The target was human lysosomal thioesterase PPT2: SYKPVIVVHGLFDSSYSFRHLLEYINETHPGTVVTVLDLFDGRESLRPLWEQVQGFREAVVPIMAKAPQGVHLICYSQGGLVCRALLSVMDDHNVDSFISLSSPQMGQYGDTDYLKWLFPTSMRSNLYRICYSPWGQEFSICNYWHDPHHDDLYLNASSFLALINGERDHPNATVWRKNFLRVGHLVLIGGPDDGVITPWQSSFFGFYDANETVLEMEEQLVYLRDSFGLKTLLARGAIVRCPMAGISHTAWHSNRTLYETCIEPWLS

The starting antibody Fv, numbered sequentially along each chain, was: VH: QVQLVQSGAEVKKPGSSVKVSCKASGGTFSSYAISWVRQAPGQGLEYLGYIIPIFGTANYNEKFKGRVTITADKSTSTAYMELSSLRSEDTAVYYCARVDYTEFGSYGMDVWGQGTMVTVSS VL: DVVMTQSPLSLPVTLGQPASISCRSSQSLVYSDGNTYLNWFQQRPGQSPRRLIYKVSNRDSGVPDRFSGSGSGTDFTLKISRVEAEDVGVYYCMQGTHWPYTFGQGTKLEIK

Predicted starting complex, target first:
Amino acid sequence: SYKPVIVVHGLFDSSYSFRHLLEYINETHPGTVVTVLDLFDGRESLRPLWEQVQGFREAVVPIMAKAPQGVHLICYSQGGLVCRALLSVMDDHNVDSFISLSSPQMGQYGDTDYLKWLFPTSMRSNLYRICYSPWGQEFSICNYWHDPHHDDLYLNASSFLALINGERDHPNATVWRKNFLRVGHLVLIGGPDDGVITPWQSSFFGFYDANETVLEMEEQLVYLRDSFGLKTLLARGAIVRCPMAGISHTAWHSNRTLYETCIEPWLS
Amino acid sequence: QVQLVQSGAEVKKPGSSVKVSCKASGGTFSSYAISWVRQAPGQGLEYLGYIIPIFGTANYNEKFKGRVTITADKSTSTAYMELSSLRSEDTAVYYCARVDYTEFGSYGMDVWGQGTMVTVSS
Amino acid sequence: DVVMTQSPLSLPVTLGQPASISCRSSQSLVYSDGNTYLNWFQQRPGQSPRRLIYKVSNRDSGVPDRFSGSGSGTDFTLKISRVEAEDVGVYYCMQGTHWPYTFGQGTKLEIK
């Protein structure tokens, strides 16, 4: 029989969005228990990410306890950051495949069409003033906002991303790395036509330098220093990169070709 | 220059709700956080919560969580605070105050509304 | 919650003389970015509060230079070098480092 699948949704999202993904799993892996966690829905997805990690941790413990042979995680958008932190803080997780579905793993530096309408000059150049303060860090968007032109502020003020990436010293960093490395596979999914994740290469642990030139995962300091285990996982053959063009941000969980190509092979 | 103008005084019965408005003029409303603070007669200041309108959600002091709702309407540059299940100890002047993230070095409540007296009595 | 303790709670002062108000926090107010989010407010009788000082020592626009703030960590001070009649009111310290943000009890400044 197949390992249970746990699904974690993203910003302003809910469990309802994943009905097509559930159908695909049922068709290819009949009898698979799939749980779409119904926590921090809608506006609650703006709660601090550490609060969300704590809540999701409490929800996954009984599911993992019932499945001693392991589980799979499918984590969408902001949910991929929640899941990565979850894997770092749980010394007893039994996750085989961690499937990161268009998640801003190295951060976000992008306007949405709605925000561009409100601010004809780019809001992304000013959001650091909101986000790199104690008041801003109380909201999830700011927990992974990564302004490449204010990297010193990011490194010092980020209460979440800079910590789970090992970009700022933390007493738990060694334990977090050890726990994360217990995952069987890290499956990275995303693409150039996403339209929300900026740069889209953040889904593959790439990100902007100070000139907004994208440096890929292997050029990132956190990879080179193996701060949370990316270099170790790559050397182990545990990282799967599955880019796909032509998919918008809201379509990743409802595209059959993407499922069959990037997700299905990892749901043993 | 930024001004915050609040709605007028209210007299309410225990168990009811009150909704206080705070209209901002000047500056860009989306660049503000709006805080809500109250002051009972002869007493000090107490922080209720704040909203960042561009995110459309608020952070609440747990003391008031479940009874207070803070919202914002970007189209009218107005923030609202609603307090439910009113008790006599909720009698206070309720202030809104702005935090402007776009001004260098200016963090905290630099502009305050005039206050709204809410009296809860049977 | 971080407790903010002010001293004194009542401060009668002769016009033209200095005044000093102490504020102590129950834990450090230094945030991970190196800033200390300690603010001072003045509330004149019958008026809304007005911010005087932000981030320990930075005077707001339009605040007279007789007001100054100092301190670090958990101990902070507001000083008025020469008290004027218009300075009558209640002064509050507030911390903005640790959610939920909290105020001191207030110090009532009066002219003798």

All structures and changes in binding were computed predictions, not measurements.

The first mutant combined VH Y101W with VL N35D. VH Tyr101, in CDR-H3, lay against the target's Arg129, Ile130 and Trp135, while VL Asn35 made no lasting contact. The sequence containing these edits was predicted to bind about as tightly as the start, which was retained. The tryptophan kept only the Ile130 contact and the aspartate stayed clear of the target, so the larger ring apparently offered no advantage.

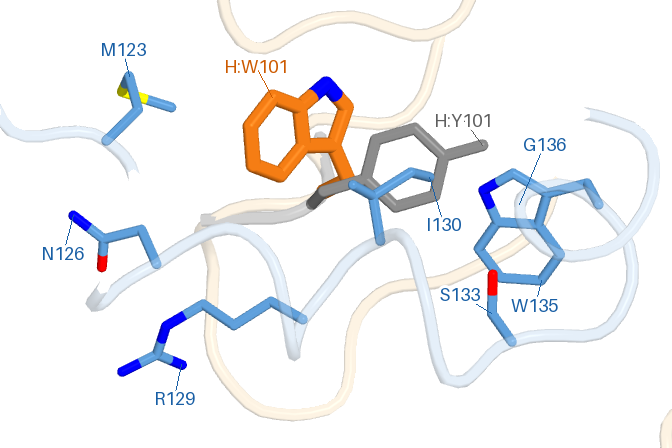
VH Y101W is shown with the old side chain gray, the new one orange and target residues, including Arg129, Ile130 and Trp135, blue. Dashes in these pictures mark polar contacts in a single prediction; only those that persist from model to model count as bonds in the text.

The second mutant carried VH T57A, VH T102D and VL N58D. VH Thr57 touched target Leu46 and Phe139, VH Thr102 grazed target Arg129, and VL Asn58 had no stable partner. Relative to the start, the edits left the modelled association essentially unaltered and were dropped. The alanine held Phe139 but lost Leu46, suggesting that this contact was dispensable. Neither aspartate engaged the target.

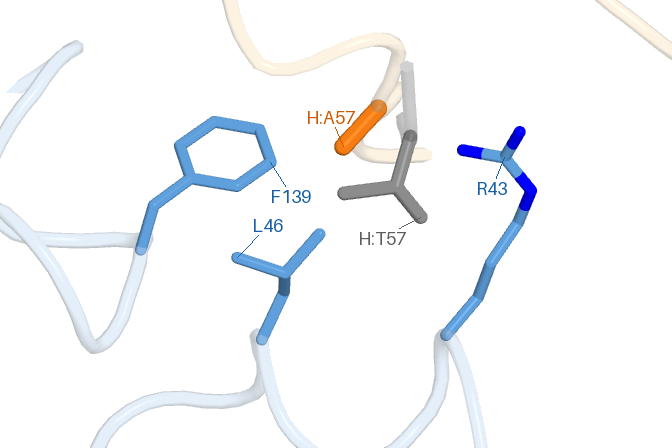
VH T57A is shown with target Arg43, Leu46 and Phe139.

Next, VH Y101W joined VH T102D and VL N58D, replacing the same tyrosine and threonine near target Arg129 and the same noncontacting asparagine. Under these edits, the predicted interface became neither stronger nor weaker, and the start remained the best design so far. The tryptophan touched target Arg129 and Ile130 and hydrogen-bonded to Ser133 but lost Trp135, perhaps an even exchange.

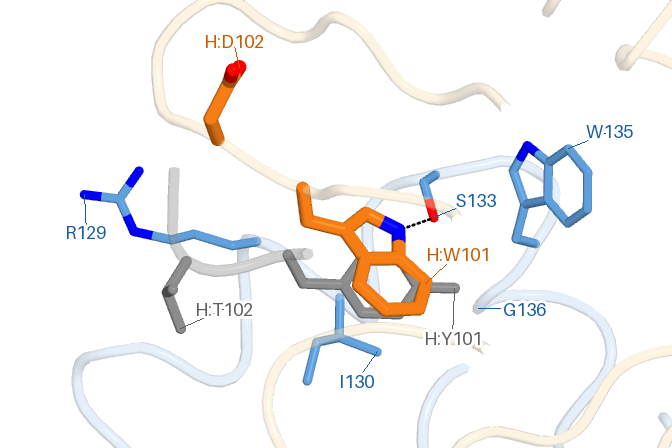
VH Y101W and T102D are shown with target Arg129, Ile130, Ser133 and Trp135.

The fourth mutant introduced VH T28Y, VH I52Y and VL G96F. VH Thr28 made no lasting contact, VH Ile52 rested on target Ile130 and Phe139, and VL Gly96 skimmed target Pro134 and Trp135. The prediction flagged a large affinity loss, and the edits were discarded. No reliable pose emerged. Large rings at VH 52 or VL 96 may have crowded the interface, but no single edit could be blamed.

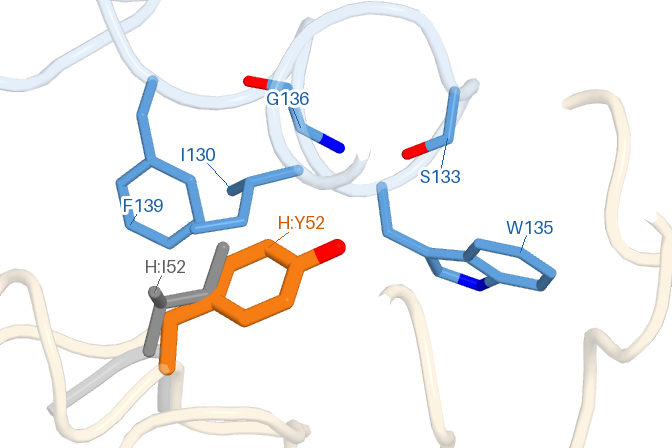
VH I52Y is shown with target Ile130, Trp135 and Phe139.

The fifth mutant combined VH D100G with VH T102D and VL N58D. Of the old residues, only VH Thr102 reached the target, brushing Arg129. In simulations of the complex, this variant was predicted to bind more favorably than the start, and it became the best design so far.

The glycine lightly touched target Arg129 and Ile130, and VH Ser31, Tyr32 and Ala33 gained contacts with target Asn126, Arg129 and Ile130, respectively, although some contacts elsewhere disappeared. Removing a charged side chain may have let the loops settle differently. The other two edits had already appeared in neutral mutants, which pointed toward D100G without isolating it.

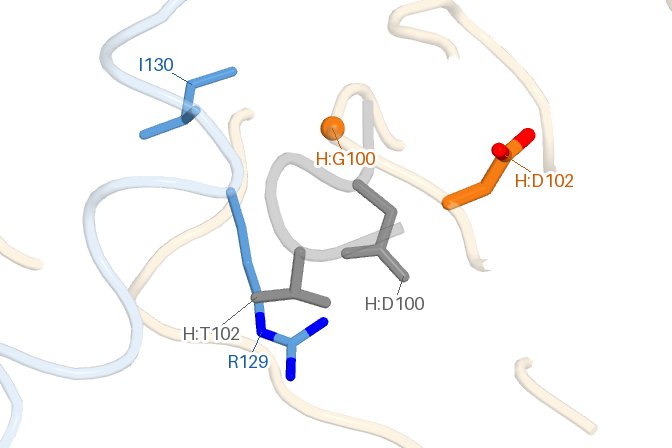
VH D100G and T102D are shown with target Arg129 and Ile130, with the old binder laid onto the new pose.

VH T57A and VL S32R were then made on this new background. The threonine touched target Leu46 and Phe139, and the serine's backbone hydrogen-bonded to target Arg168. Compared with the best design so far, the pair produced equivalent predicted binding and was not kept. The alanine again lost Leu46, while the arginine reached target Trp50 and hydrogen-bonded to Ser159. Loss of the bond from VL Tyr101 to the target's Trp135 backbone may have helped offset those gains.

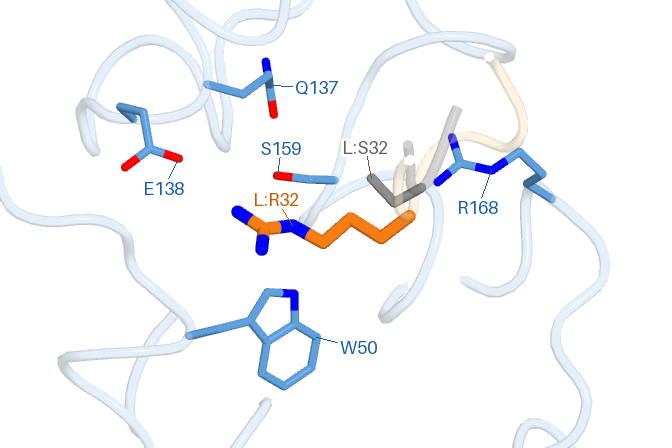
VL S32R is shown with target Trp50, Ser159 and Arg168.

The seventh mutant carried VH G100D and S106Y. The glycine had grazed target Arg129 and Ile130, and the serine had no stable partner. This sequence was predicted, with some doubt, to bind more loosely and was set aside. The tyrosine lay against target Ile130, Ser133 and Trp135, but the aspartate made no lasting contact, and VH Ser31, Tyr32 and Ala33 lost theirs. The added ring seemingly failed to compensate.

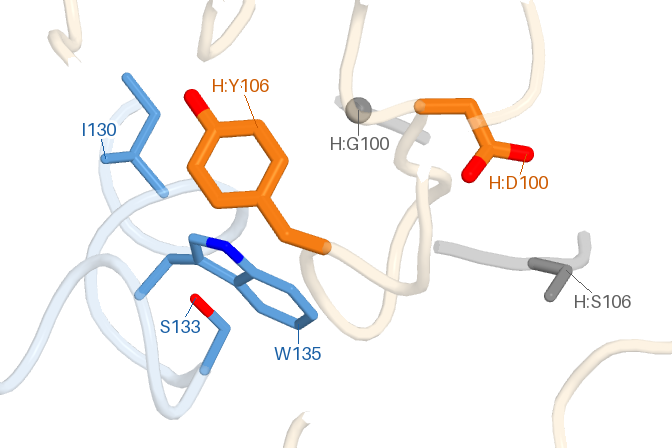
VH S106Y and G100D are shown with target Ile130, Ser133 and Trp135, with the old binder superimposed on the new pose.

The eighth mutant paired VH S35H with VH G100D. The serine lightly touched target Trp135, as the glycine did Arg129 and Ile130. Relative to the best design so far, the edits greatly weakened the modelled association and were rejected. The histidine still only grazed Trp135, VH Tyr47 lost its hydrogen bond to that residue, and VH Ser31 and Tyr32 disengaged. Both the added bulk and the restored aspartate could have contributed.

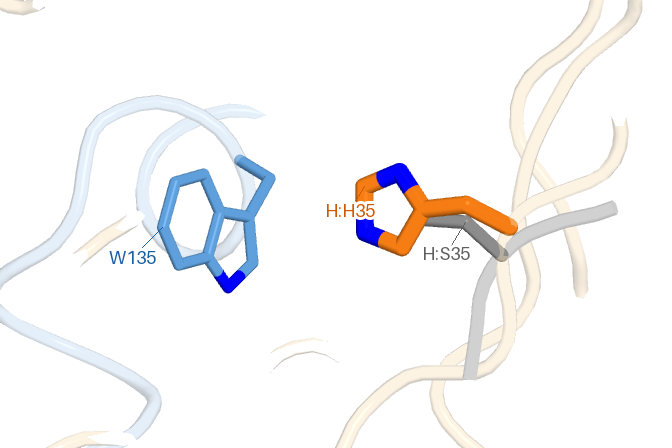
VH S35H is shown with target Trp135.

The ninth mutant carried only VL Y31W, in CDR-L1, where the tyrosine rested on target Pro134. Under this edit, the predicted interface became stronger, making this the best design so far. The tryptophan spread across target Tyr132, Ser133, Pro134, Gln137 and Ala157, so its broader ring likely covered this patch better. VH contacts shifted too: VH Ala33 moved from target Ile130 to Trp135, and CDR-H3 gained hydrogen bonds to target Arg129.

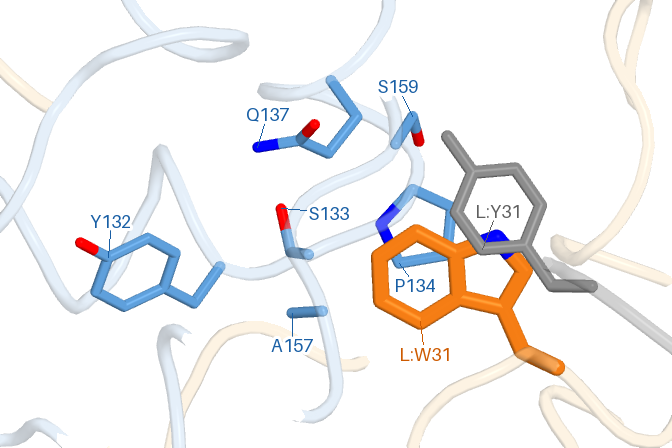
VL Y31W is shown with target Tyr132, Ser133, Pro134, Gln137 and Ala157.

The tenth mutant combined VH G100D, VH Y107F and VL W31Y. VH Gly100 now had no steady contact, VH Tyr107 skimmed target Trp135, and VL Trp31 covered the patch around target Pro134. The prediction flagged a large drop in affinity, and none of the edits was kept. The phenylalanine met target Ser133 and Trp135, but VL Tyr31 reached only Ser133 and Pro134. The two reversions plausibly outweighed any new packing.

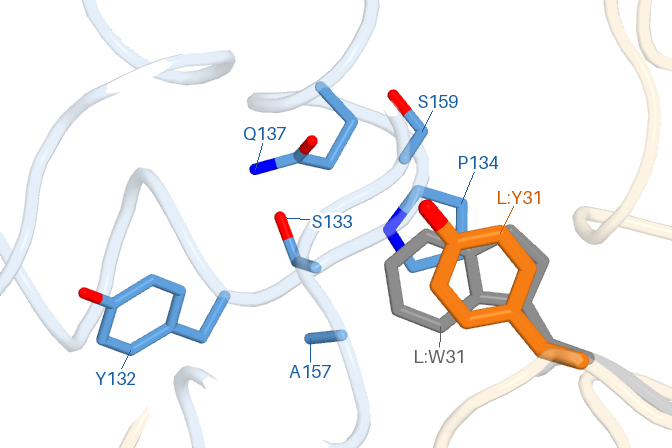
VL W31Y is shown with target Tyr132, Ser133, Pro134, Gln137 and Ala157.

VH G100D and VL W31Y were next combined with VH A58V, whose original alanine brushed target Phe139. In simulations, this variant was predicted to bind far less favorably than the best design so far, which stayed in place. Its pose was too uncertain for contacts to explain the loss, and the valine's effect could not be separated from the reversions.

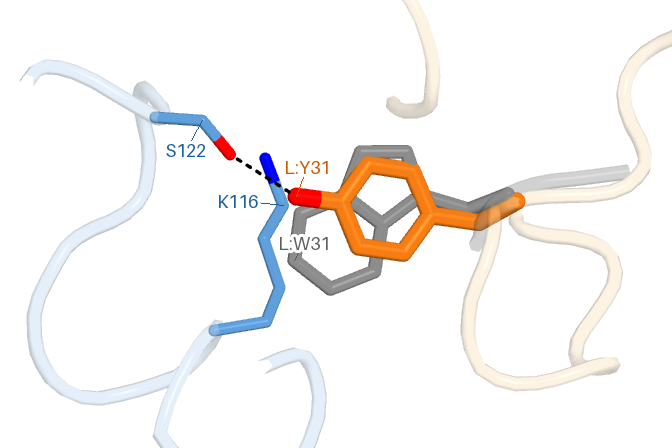
VL W31Y is shown with target Lys116 and Ser122, with the old binder laid onto the new pose.

The twelfth mutant joined VH G100D and VL W31Y to VH N59H, replacing an asparagine that lay against target Phe139. Compared with the best design so far, these edits produced much looser predicted binding and were dropped. The histidine kept Phe139 and hydrogen-bonded to target Glu138, but VL Tyr31 touched only Pro134. Every mutant with both reversions had fared badly, suggesting that the shared pair was responsible.

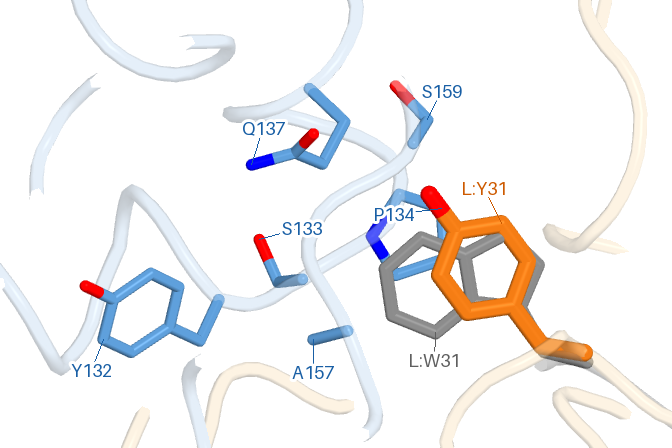
VL W31Y is shown beside target Tyr132, Pro134, Gln137 and Ala157.

The thirteenth mutant carried VH G56E, VH Y101F and VL Y101R. The backbone of VH Gly56 hydrogen-bonded to target Arg43, VH Tyr101 touched target Arg129, and VL Tyr101 lay against target Pro134 and Trp135, bonding to their backbones. The sequence containing these edits was predicted to bind slightly more tightly and became the best design so far.

VH Glu56 formed a salt bridge with target Arg43, and VL Arg101 formed another with target Glu138 while still touching Trp135. VH Phe101 contacted target Arg129, Ile130, Ser133 and Trp135. Charge pairing and wider packing may have narrowly outweighed the lost hydrogen bonds, though no edit was tested alone.

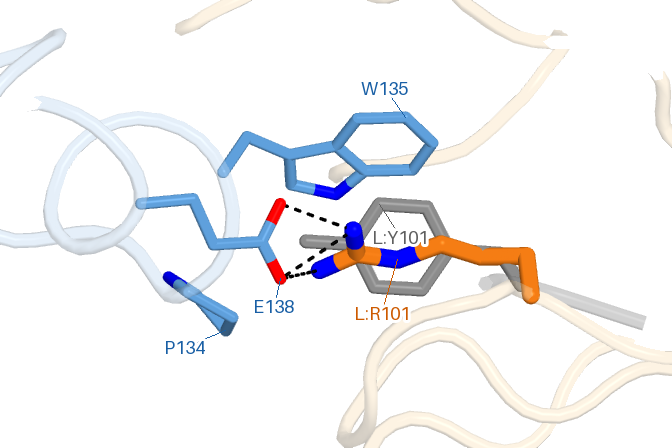
VL Y101R is shown with target Pro134, Trp135 and Glu138.

The next mutant, VL Y37F, removed the hydroxyl from a tyrosine resting on target Pro134. Relative to the best design so far, it left the predicted association about the same and was not adopted. The phenylalanine kept the contact, suggesting that the ring sufficed.

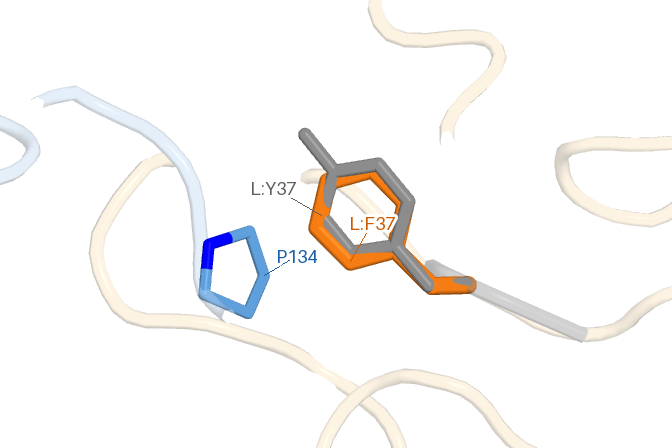
VL Y37F is shown with target Pro134.

The thirteenth mutant was the best overall, with a confidently modelled interface and far better predicted binding than the start. It carried VH G56E, D100G, Y101F and T102D, and VL Y31W, N58D and Y101R: VH: QVQLVQSGAEVKKPGSSVKVSCKASGGTFSSYAISWVRQAPGQGLEYLGYIIPIFETANYNEKFKGRVTITADKSTSTAYMELSSLRSEDTAVYYCARVGFDEFGSYGMDVWGQGTMVTVSS VL: DVVMTQSPLSLPVTLGQPASISCRSSQSLVWSDGNTYLNWFQQRPGQSPRRLIYKVSDRDSGVPDRFSGSGSGTDFTLKISRVEAEDVGVYYCMQGTHWPRTFGQGTKLEIK

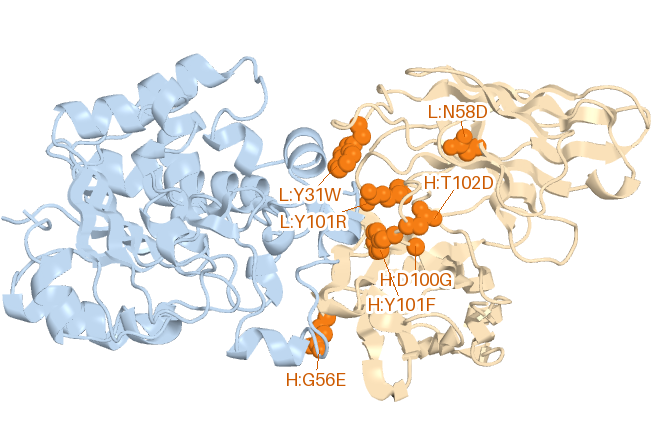
The final complex is shown with the target pale blue, the binder pale orange and side chains that differ from the start as orange spheres.

Overall, the predictions favored aromatic and hydrophobic coverage of the target from Arg129 to Phe139. VH Tyr47, Tyr50, Val99, Phe101 and Tyr107 surrounded target Trp135, while VH Ile52, Ile54 and Phe55 covered the patch containing target Phe119 and Phe139. Tryptophan at VL 31, over target Pro134, was the clearest single preference, and glycine at VH 100 had consistent but indirect support. Glutamate at VH 56 facing target Arg43 and arginine at VL 101 facing target Glu138 were slightly favored as a set with VH Phe101.

The predictions tolerated alanine at VH 57 and phenylalanine at VL 37. They disfavored combinations that restored aspartate at VH 100, especially with tyrosine at VL 31 or histidine at VH 35, and the combination that put large rings at VH 28, VH 52 and VL 96.